Interviewer: What is the target, and where does the binder sit?

Designer: It is a DUF1048 domain-containing protein from Paenibacillus. The binder, a nanobody, covers a mostly helical site with hydrophobic residues and many acidic ones. All structures and shifts in binding here are predictions, not measurements.

Interviewer: The target sequence is: MTLRDIFEGKKKWRAHVARVKALPREYQTVYAEIQKYLFKAGPAEVTEGNDLLAGILDLFEEGAGMGKGVLEVTGRDVAAFCDDLIKESSL

The starting nanobody is: EVQLVESGGGLVQTGDSLRLSCAASGSISFIFAFAWFRQAPGKQRELVARVLLPSLTRYADFAKVRFTISRDTAKQTVYLQMSSLRPEDTAVYYCAVRGRSTTYWGQGTQVTVSS

Predicted complex (target, then binder):
């Protein structure tokens, strides 16, 4: 599953990719790791995975805008952050 | 510790609107999710709406059309805009906030909808 498959339409996909590339480098690195993690361990349903990635991008933009480091946003255990999100999204 | 203060409840008539507010204060570096729950007399507490991360909303079926959850990250405040209220919406409404592993609950605010 690619970012393109997650977002409908070519325009939405290009906008999403541009937003990721505009993040500070440390955020981009962690975003890529989250994407890989959610592909392996995340929701089986495509729409839930798409929603989580979109929400994480919004969160990262907020954190970066506040001048926070990426691990201040996710915590040091990024896998635990993802596990918590997966759990909350199924509620 | 995080403390939550709900406000905006009250007595209204069928068809009216109300906006509930929940302000979070205290030592929390990041609010992971906000939620509104409600509990009517003799019933179990039930989810009304939740916002996960800044933007991922989810609603109970009864709330999908009539209620809107929103948050103001700068103020650490979550809102529940309720419209077209019905007597069956009468309940104590609770705010809940999730940090990393801890869920914090407010004291509740009473919403009473008369016929």
């Amino acid at each position: 599953m690619t970012l393109r498959d997650i977002f409908e339409g070519k325009k939405k996909w290009r906008a999403h990719v541009a937003r990721v590339k505009a993040l500070p480098r440390e955020y981009q690195t962690v975003y890529a790791e989250i994407q890989k993690y959610l592909f392996k361990a995340g929701p089986a349903e495509v729409t839930e995975g798409n929603d989580l990635l979109a929400g994480i991008l919004d969160l990262f933009e907020e954190g970066a805008g506040m001048g926070k480091g990426v691990l201040e946003v996710t915590g040091r255990d990024v896998a635990a952050f993802c596990d918590d999100l997966i759990k909350e999204s199924s509620l | 510790e995080v403390q939550l203060v709900e406000s905006g409840g009250g007595l209204v008539q069928t068809g009216d609107s109300l906006r509930l507010s929940c302000a979070a204060s205290g030592s929390i570096s990041f609010i992971f999710a906000f939620a509104w729950f409600r509990q009517a007399p003799g019933k179990q507490r039930e989810l009304v709406a939740r916002v996960l991360l800044p933007s991922l909303t989810r609603y109970a079926d009864f709330a999908k059309v009539r209620f809107t959850i929103s948050r103001d990250t700068a103020k650490q405040t979550v809102y529940l805009q309720m419209s077209s209220l019905r007597p069956e919406d009468t309940a104590v409404y609770y705010c809940a906030v999730r940090g990393r592993s801890t869920t914090y609950w407010g004291q509740g605010t009473q919403v009473t909808v008369s016929s």

Numbering runs sequentially along each chain, with no antibody scheme. Take the binder changes p.Phe32Val + p.Gly99His: keep or toss?

Designer: Keep; predicted binding improves. In CDR1, Val32 retains phenylalanine's packing against target Phe81, Asp84 and Leu85, giving up Glu88. In CDR3, His99 grazes target Asp84, where glycine has no lasting contact. These contacts don't clearly explain the gain, and neither change can be credited alone. Both carry forward.

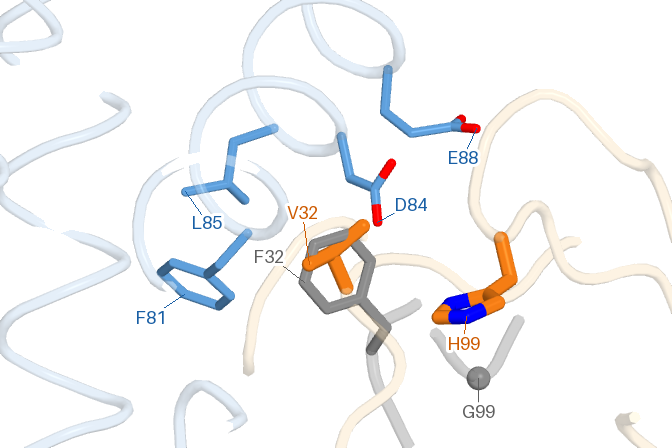
The changes p.Phe32Val + p.Gly99His, with old side chains gray, new ones orange, and target Phe81, Asp84, Leu85 and Glu88 blue. In every panel, a dashed line is a polar contact in that particular model; the discussion ignores those that don't recur across predictions.

Interviewer: Would p.Ser29Thr + p.Phe30Tyr strengthen the binder's grip?

Designer: No, predicted binding stays roughly where it is. Threonine, like serine, only skims target Glu72 and Gly75, and either ring at binder position 30 rests on target Phe81. Similar side chains appear to do similar jobs, and neither change is adopted.

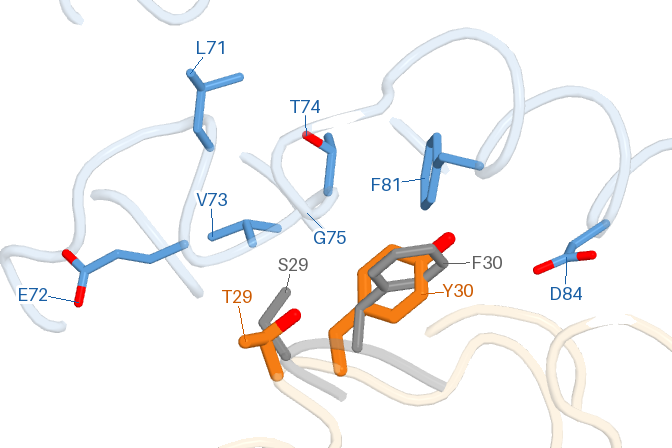
The changes p.Ser29Thr + p.Phe30Tyr beside target Glu72, Val73, Gly75 and Phe81.

Interviewer: Would the p.Leu56Tyr variant outcompete the best design so far?

Designer: No, it is expected to lose. Leu56 in CDR2 lies against target Leu52, whereas tyrosine lies against target Asp51. Trading a hydrophobic partner for a charged one may cost more than the variant gains elsewhere, including a salt bridge from binder Arg50 to target Glu88.

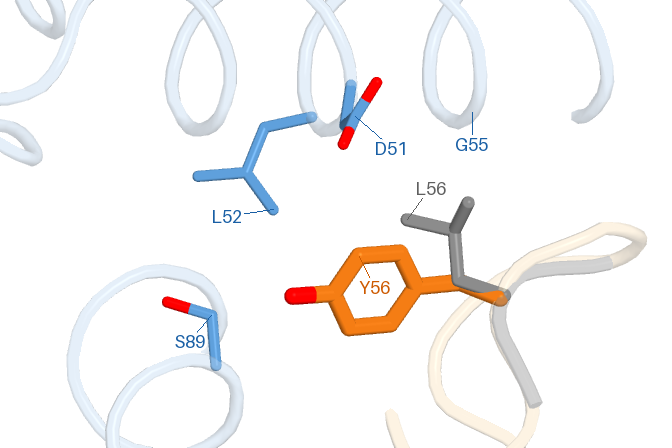
The change p.Leu56Tyr with target Asp51, Leu52, Gly55 and Ser89.

Interviewer: In your view, does p.Ser101Arg make the binder stick better?

Designer: Yes, it improves predicted binding. Ser101 in CDR3 hardly reaches target Lys87. Arginine forms salt bridges with target Asp77 and Asp83, packs against Ala80 and Asp83, and hydrogen-bonds through its backbone to Asp84. A long, positive side chain seems well suited to this acidic patch. Other contacts rearrange, with binder Phe30 gaining a backbone hydrogen bond to target Val73. Arg101 carries forward.

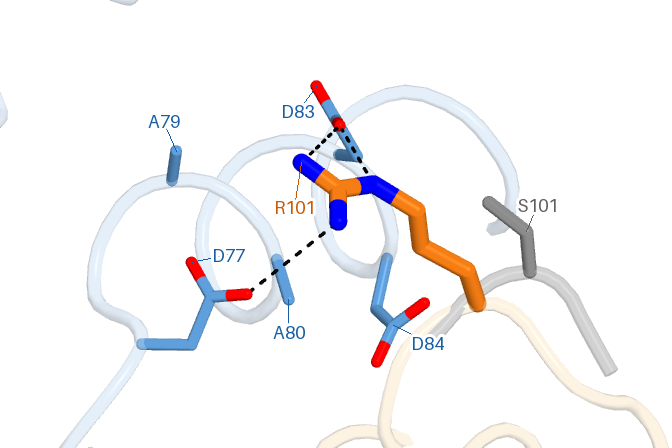
The change p.Ser101Arg near target Asp77, Ala80, Asp83 and Asp84, with the old binder laid onto the new pose.

Interviewer: And p.Phe30Asp: keep or toss?

Designer: Toss; computed binding worsens. Phe30 packs against target Leu59 and Val73. Aspartate sits by target Thr74 and Gly75 instead, and the backbone bond to Val73 disappears. A short, charged group is probably a poor cover for that hydrophobic surface.

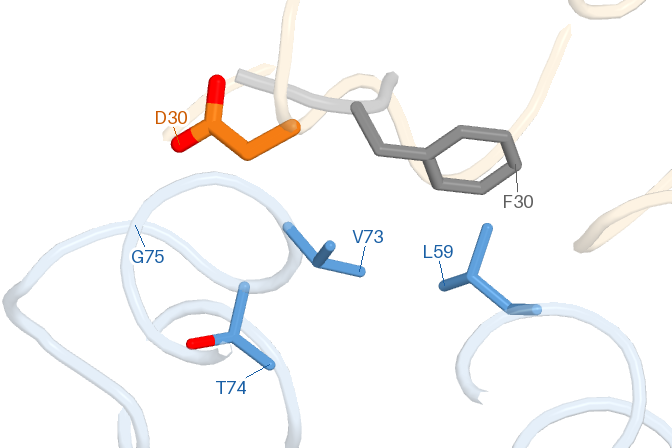
The change p.Phe30Asp with target Leu59, Val73, Thr74 and Gly75.

Interviewer: Would p.Phe30Tyr + p.Leu56Val tighten the grip?

Designer: No, the modelled grip weakens. Tyr30 keeps target Leu59 and the backbone bond to Val73, but loses its packing against Val73. Val56 lets go of target Leu52 and merely brushes Asp51 and Gly55. Since Tyr30 is tolerated in the earlier pair, I suspect the shorter valine, though this variant doesn't separate them.

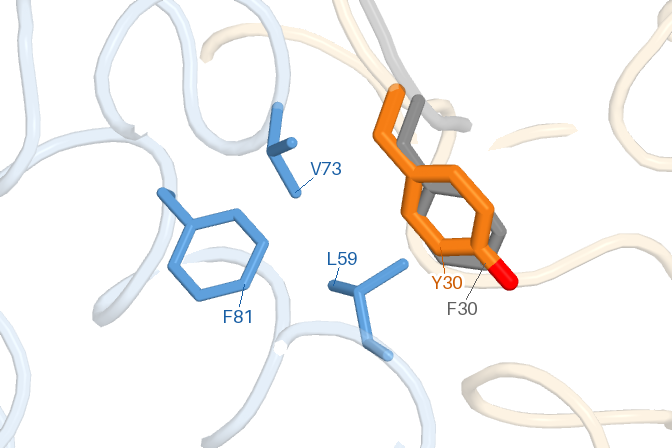
The change p.Phe30Tyr beside target Leu59, Val73 and Phe81.

Interviewer: Would p.Leu52Pro beat the best design so far to the target?

Designer: No, it is predicted to lose. The binder's Leu52 nestles against the target's Leu52, Glu88 and Ser89, while proline only grazes target Leu85. Binder Val32 also loses target Phe81 and Asp84. Proline has less reach and constrains the backbone, either of which could unsettle the fit.

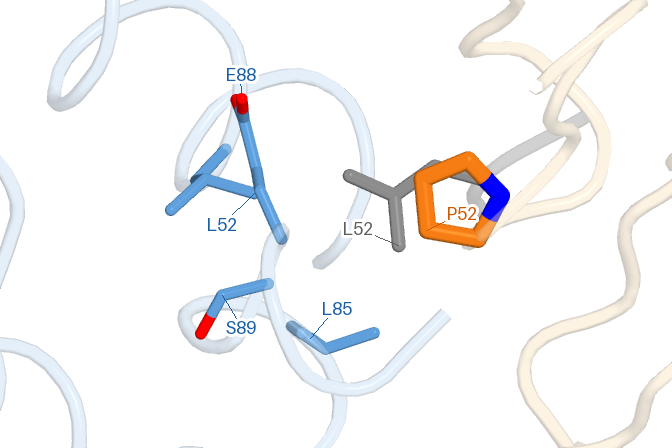
The binder change p.Leu52Pro with target Leu52, Leu85, Glu88 and Ser89.

Interviewer: Does p.Arg100Lys + p.Arg101Phe make it stick better?

Designer: No, predicted binding gets worse. Lys100 lacks Arg100's backbone hydrogen bond to target Asp84, and Phe101 finds no stable partner, so the salt bridges to target Asp77 and Asp83 vanish. Losing those is the likelier cause, given the serine comparison, but the lysine may contribute.

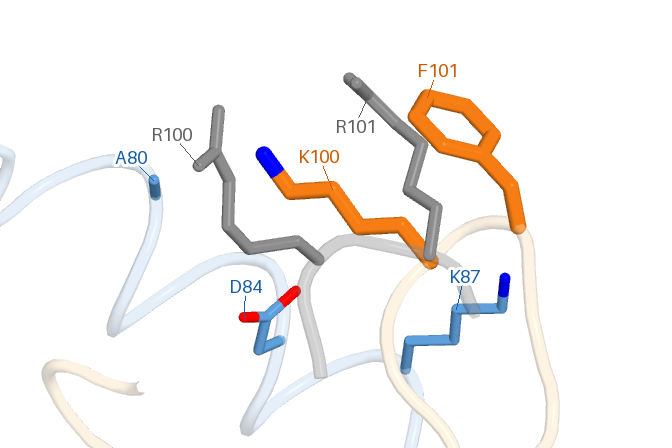
The changes p.Arg100Lys + p.Arg101Phe near target Ala80, Asp84 and Lys87, with the old binder laid onto the new pose.

Interviewer: Keep or toss p.Leu53Tyr + p.Pro54Arg?

Designer: Toss; predicted binding is far worse. Leu53 fits among target Leu52, Gly55, Ile56 and Leu85, and Pro54 rests on target Leu59. The variant cannot be placed reliably, so its contacts are unknown. Added bulk and charge may both be hard to accommodate on this hydrophobic patch.

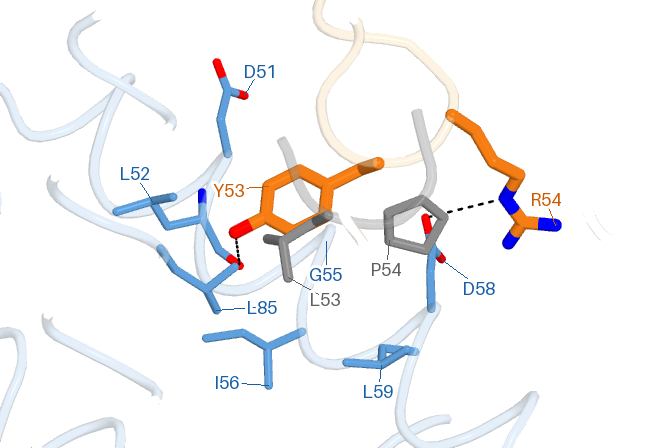
The changes p.Leu53Tyr + p.Pro54Arg with target Leu52, Gly55, Ile56, Leu59 and Leu85.

Interviewer: Would p.Arg100Leu strengthen the hold?

Designer: No, computed binding is about the same. Both residues hydrogen-bond to target Asp84 through their backbone, which may be why this swap matters little. Arg100 stays.

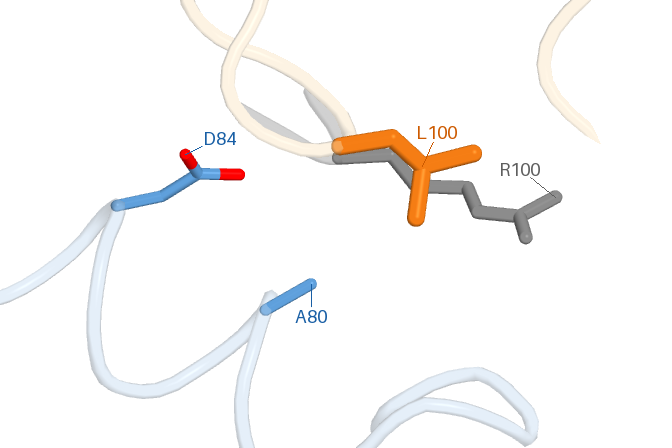
The change p.Arg100Leu beside target Ala80 and Asp84.

Interviewer: Would the p.Arg98Glu variant outcompete the best design so far?

Designer: No, the prediction has it losing. Arg98 in CDR3 lies along target Asp84, Lys87 and Glu88, forming a salt bridge with Asp84. Glutamate keeps the packing and pairs with Lys87, but brings negative charge close to both acids. That repulsion probably outweighs the new bridge.

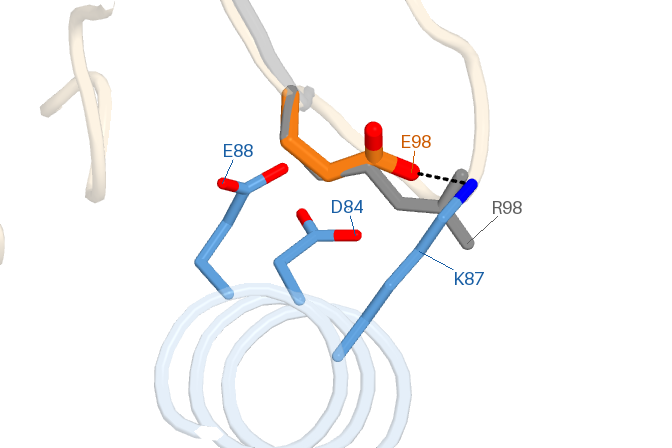
The change p.Arg98Glu with target Asp84, Lys87 and Glu88.

Interviewer: What is your view of p.Ser29Gly + p.Ile31Pro: does it stick better?

Designer: No, predicted binding hardly moves. Ser29 only skims target Glu72 through Gly75, and Ile31 has no persistent contact, nor does either replacement. Binder Phe30 picks up target Gly63, Met66 and Lys68 while losing its bond to Val73, so gains and losses may cancel. The pair is left behind.

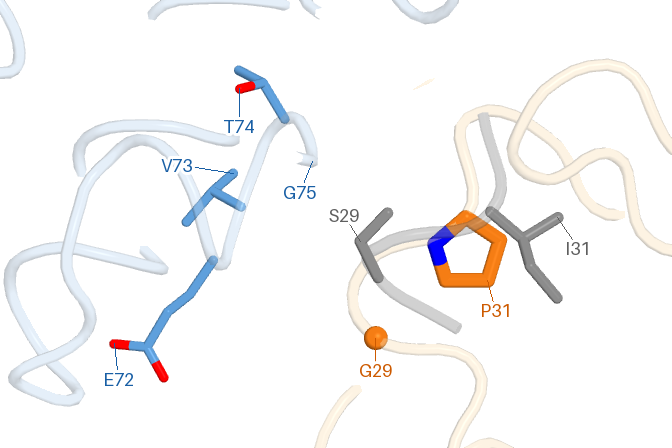
The changes p.Ser29Gly + p.Ile31Pro beside target Glu72, Val73, Thr74 and Gly75.

Interviewer: For binding, is p.His99Asn a keep or a toss?

Designer: Toss; modelled binding worsens greatly. His99 just brushes target Asp84 and asparagine holds nothing steadily, a difference too small to explain the drop. However, binder Phe30 loses its bond to target Val73, Val32 loses target Phe81, and Leu53 loses target Leu52. Histidine may help position the binding loops.

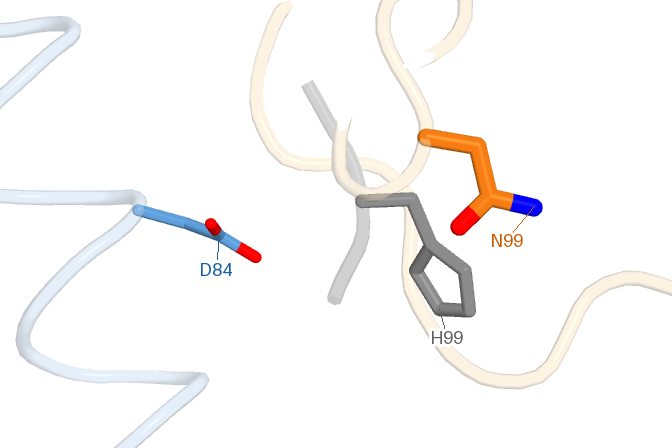
The change p.His99Asn near target Asp84.

Interviewer: Would p.Arg98Asn give a firmer grip?

Designer: No, the expected grip is much the same. Asparagine gives up the salt bridge to target Asp84, but still packs against Lys87 and Glu88 and hydrogen-bonds to Glu88. Together with the glutamate result, this suggests that avoiding negative charge here matters more than supplying positive charge. Arg98 remains.

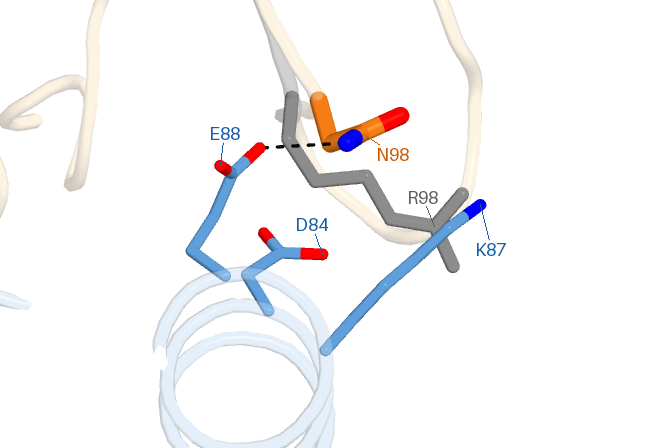
The change p.Arg98Asn with target Asp84, Lys87 and Glu88.

Interviewer: Would p.Arg50Met + p.Arg100Lys win against the best design so far?

Designer: No, it is predicted to fall behind. Arg50 hydrogen-bonds to the backbone of target Glu88, whereas methionine only leans on that residue. Lys100 preserves the backbone bond to target Asp84 this time. That points toward the lost Arg50 bond, although neither change is isolated.

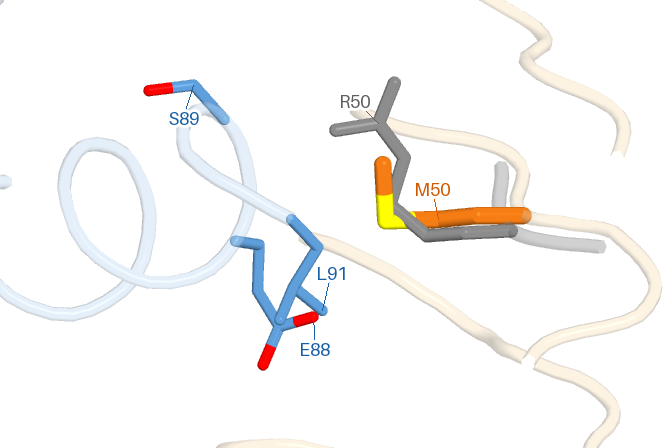
The change p.Arg50Met beside target Glu88, Ser89 and Leu91.

Interviewer: Does p.Leu53Arg help the binder stick?

Designer: No, it makes predicted binding far worse. Arginine abandons leucine's place among target Leu52, Gly55, Ile56 and Leu85 to lie on Asp58 and Leu59 and form a salt bridge with Glu62. The whole binder shifts. Apparently that charge pair cannot replace a hydrophobic anchor.

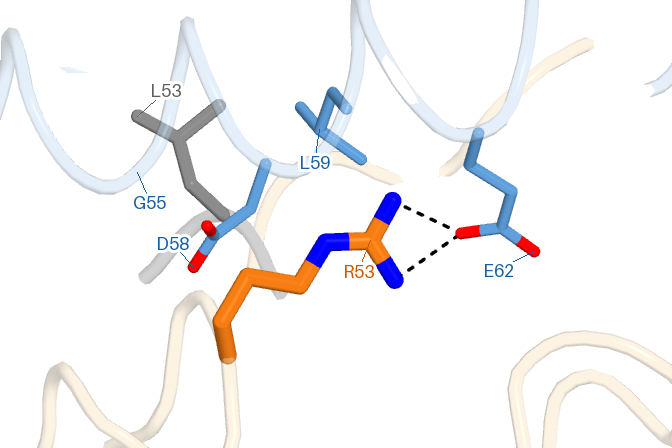
The change p.Leu53Arg near target Gly55, Asp58, Leu59 and Glu62, with the old binder laid onto the new pose.

Interviewer: Then p.Arg58Lys + p.His99Asn: keep or toss?

Designer: Toss; computed binding falls sharply. Lys58, like arginine, packs against target Leu91 and hydrogen-bonds to its backbone. Asn99 again loses the light touch on target Asp84, and binder Phe30 and Val32 lose contacts. Asparagine alone already gives a large predicted drop, so this says little about lysine.

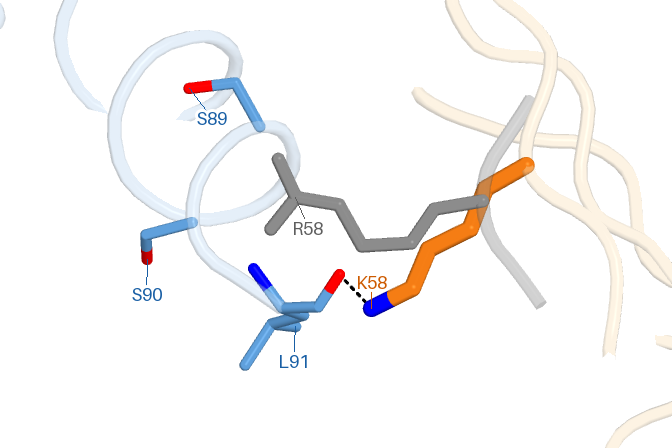
The change p.Arg58Lys with target Ser89, Ser90 and Leu91.

Interviewer: Would p.Pro54Val strengthen the grip?

Designer: No, predicted binding stays about level. Valine keeps proline's contact with target Leu59 and adds Asp58, while binder Leu53 loses target Leu52. It looks like an even trade, so valine is not adopted.

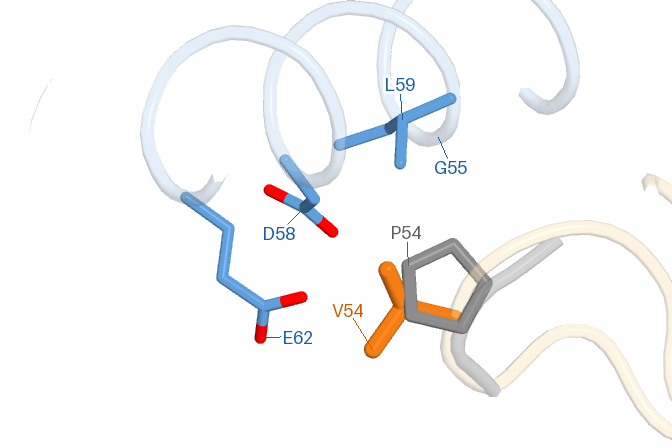
The change p.Pro54Val beside target Gly55, Asp58, Leu59 and Glu62.

Interviewer: Would the p.Pro54Leu variant outcompete the best design so far?

Designer: Yes, it is predicted to. Where proline touches only target Leu59, leucine spans Asp58, Leu59 and Glu62. Binder Leu53 again loses target Leu52, but binder Arg50 gains packing against target Leu91. Leucine's greater length probably covers more of the helix than valine can. It carries forward.

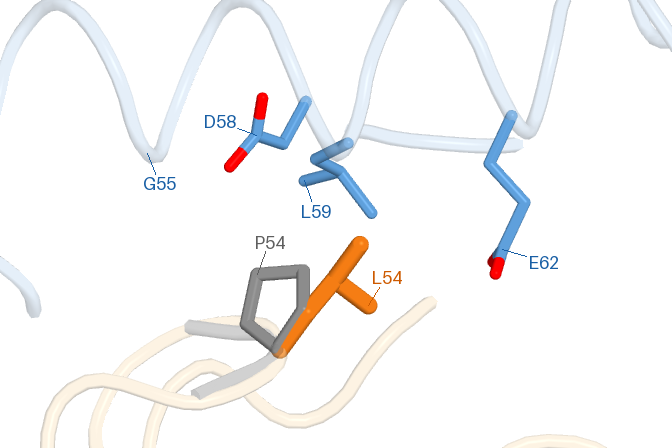
The change p.Pro54Leu beside target Gly55, Asp58, Leu59 and Glu62.

Interviewer: Which design is best overall?

Designer: The one with p.Phe32Val + p.Pro54Leu + p.Gly99His + p.Ser101Arg. It is predicted to bind far better than the starting nanobody, with a confidently modelled interface.

Its sequence is: EVQLVESGGGLVQTGDSLRLSCAASGSISFIVAFAWFRQAPGKQRELVARVLLLSLTRYADFAKVRFTISRDTAKQTVYLQMSSLRPEDTAVYYCAVRHRRTTYWGQGTQVTVSS

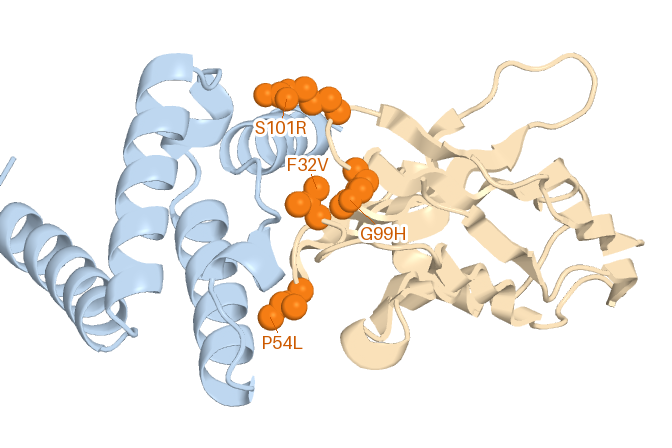
The whole final complex, with the target pale blue, the binder pale orange, and side chains that differ from the start as orange spheres.

Interviewer: What does this target want from a binder?

Designer: The predictions favor hydrophobic packing flanked by polar contacts. In CDR2, that means Leu53 against target Gly55, Ile56 and Leu85, supported by leucines at binder positions 52, 54 and 56. In CDR1, it means an aromatic ring at position 30 over target Leu59, with Val32 against target Phe81 and Leu85.

Around that core, they favor Arg101 facing target Asp77 and Asp83, hydrogen-bond donors at binder positions 50 and 58 for the target's C-terminal backbone, and His99, perhaps for indirect support. Binder position 98 accepts arginine or asparagine, while 29, 31 and 100 look more permissive. They argue against acidic residues at binder positions 30 and 98, proline at 52, arginine at 53, tyrosine at 56 and asparagine at 99.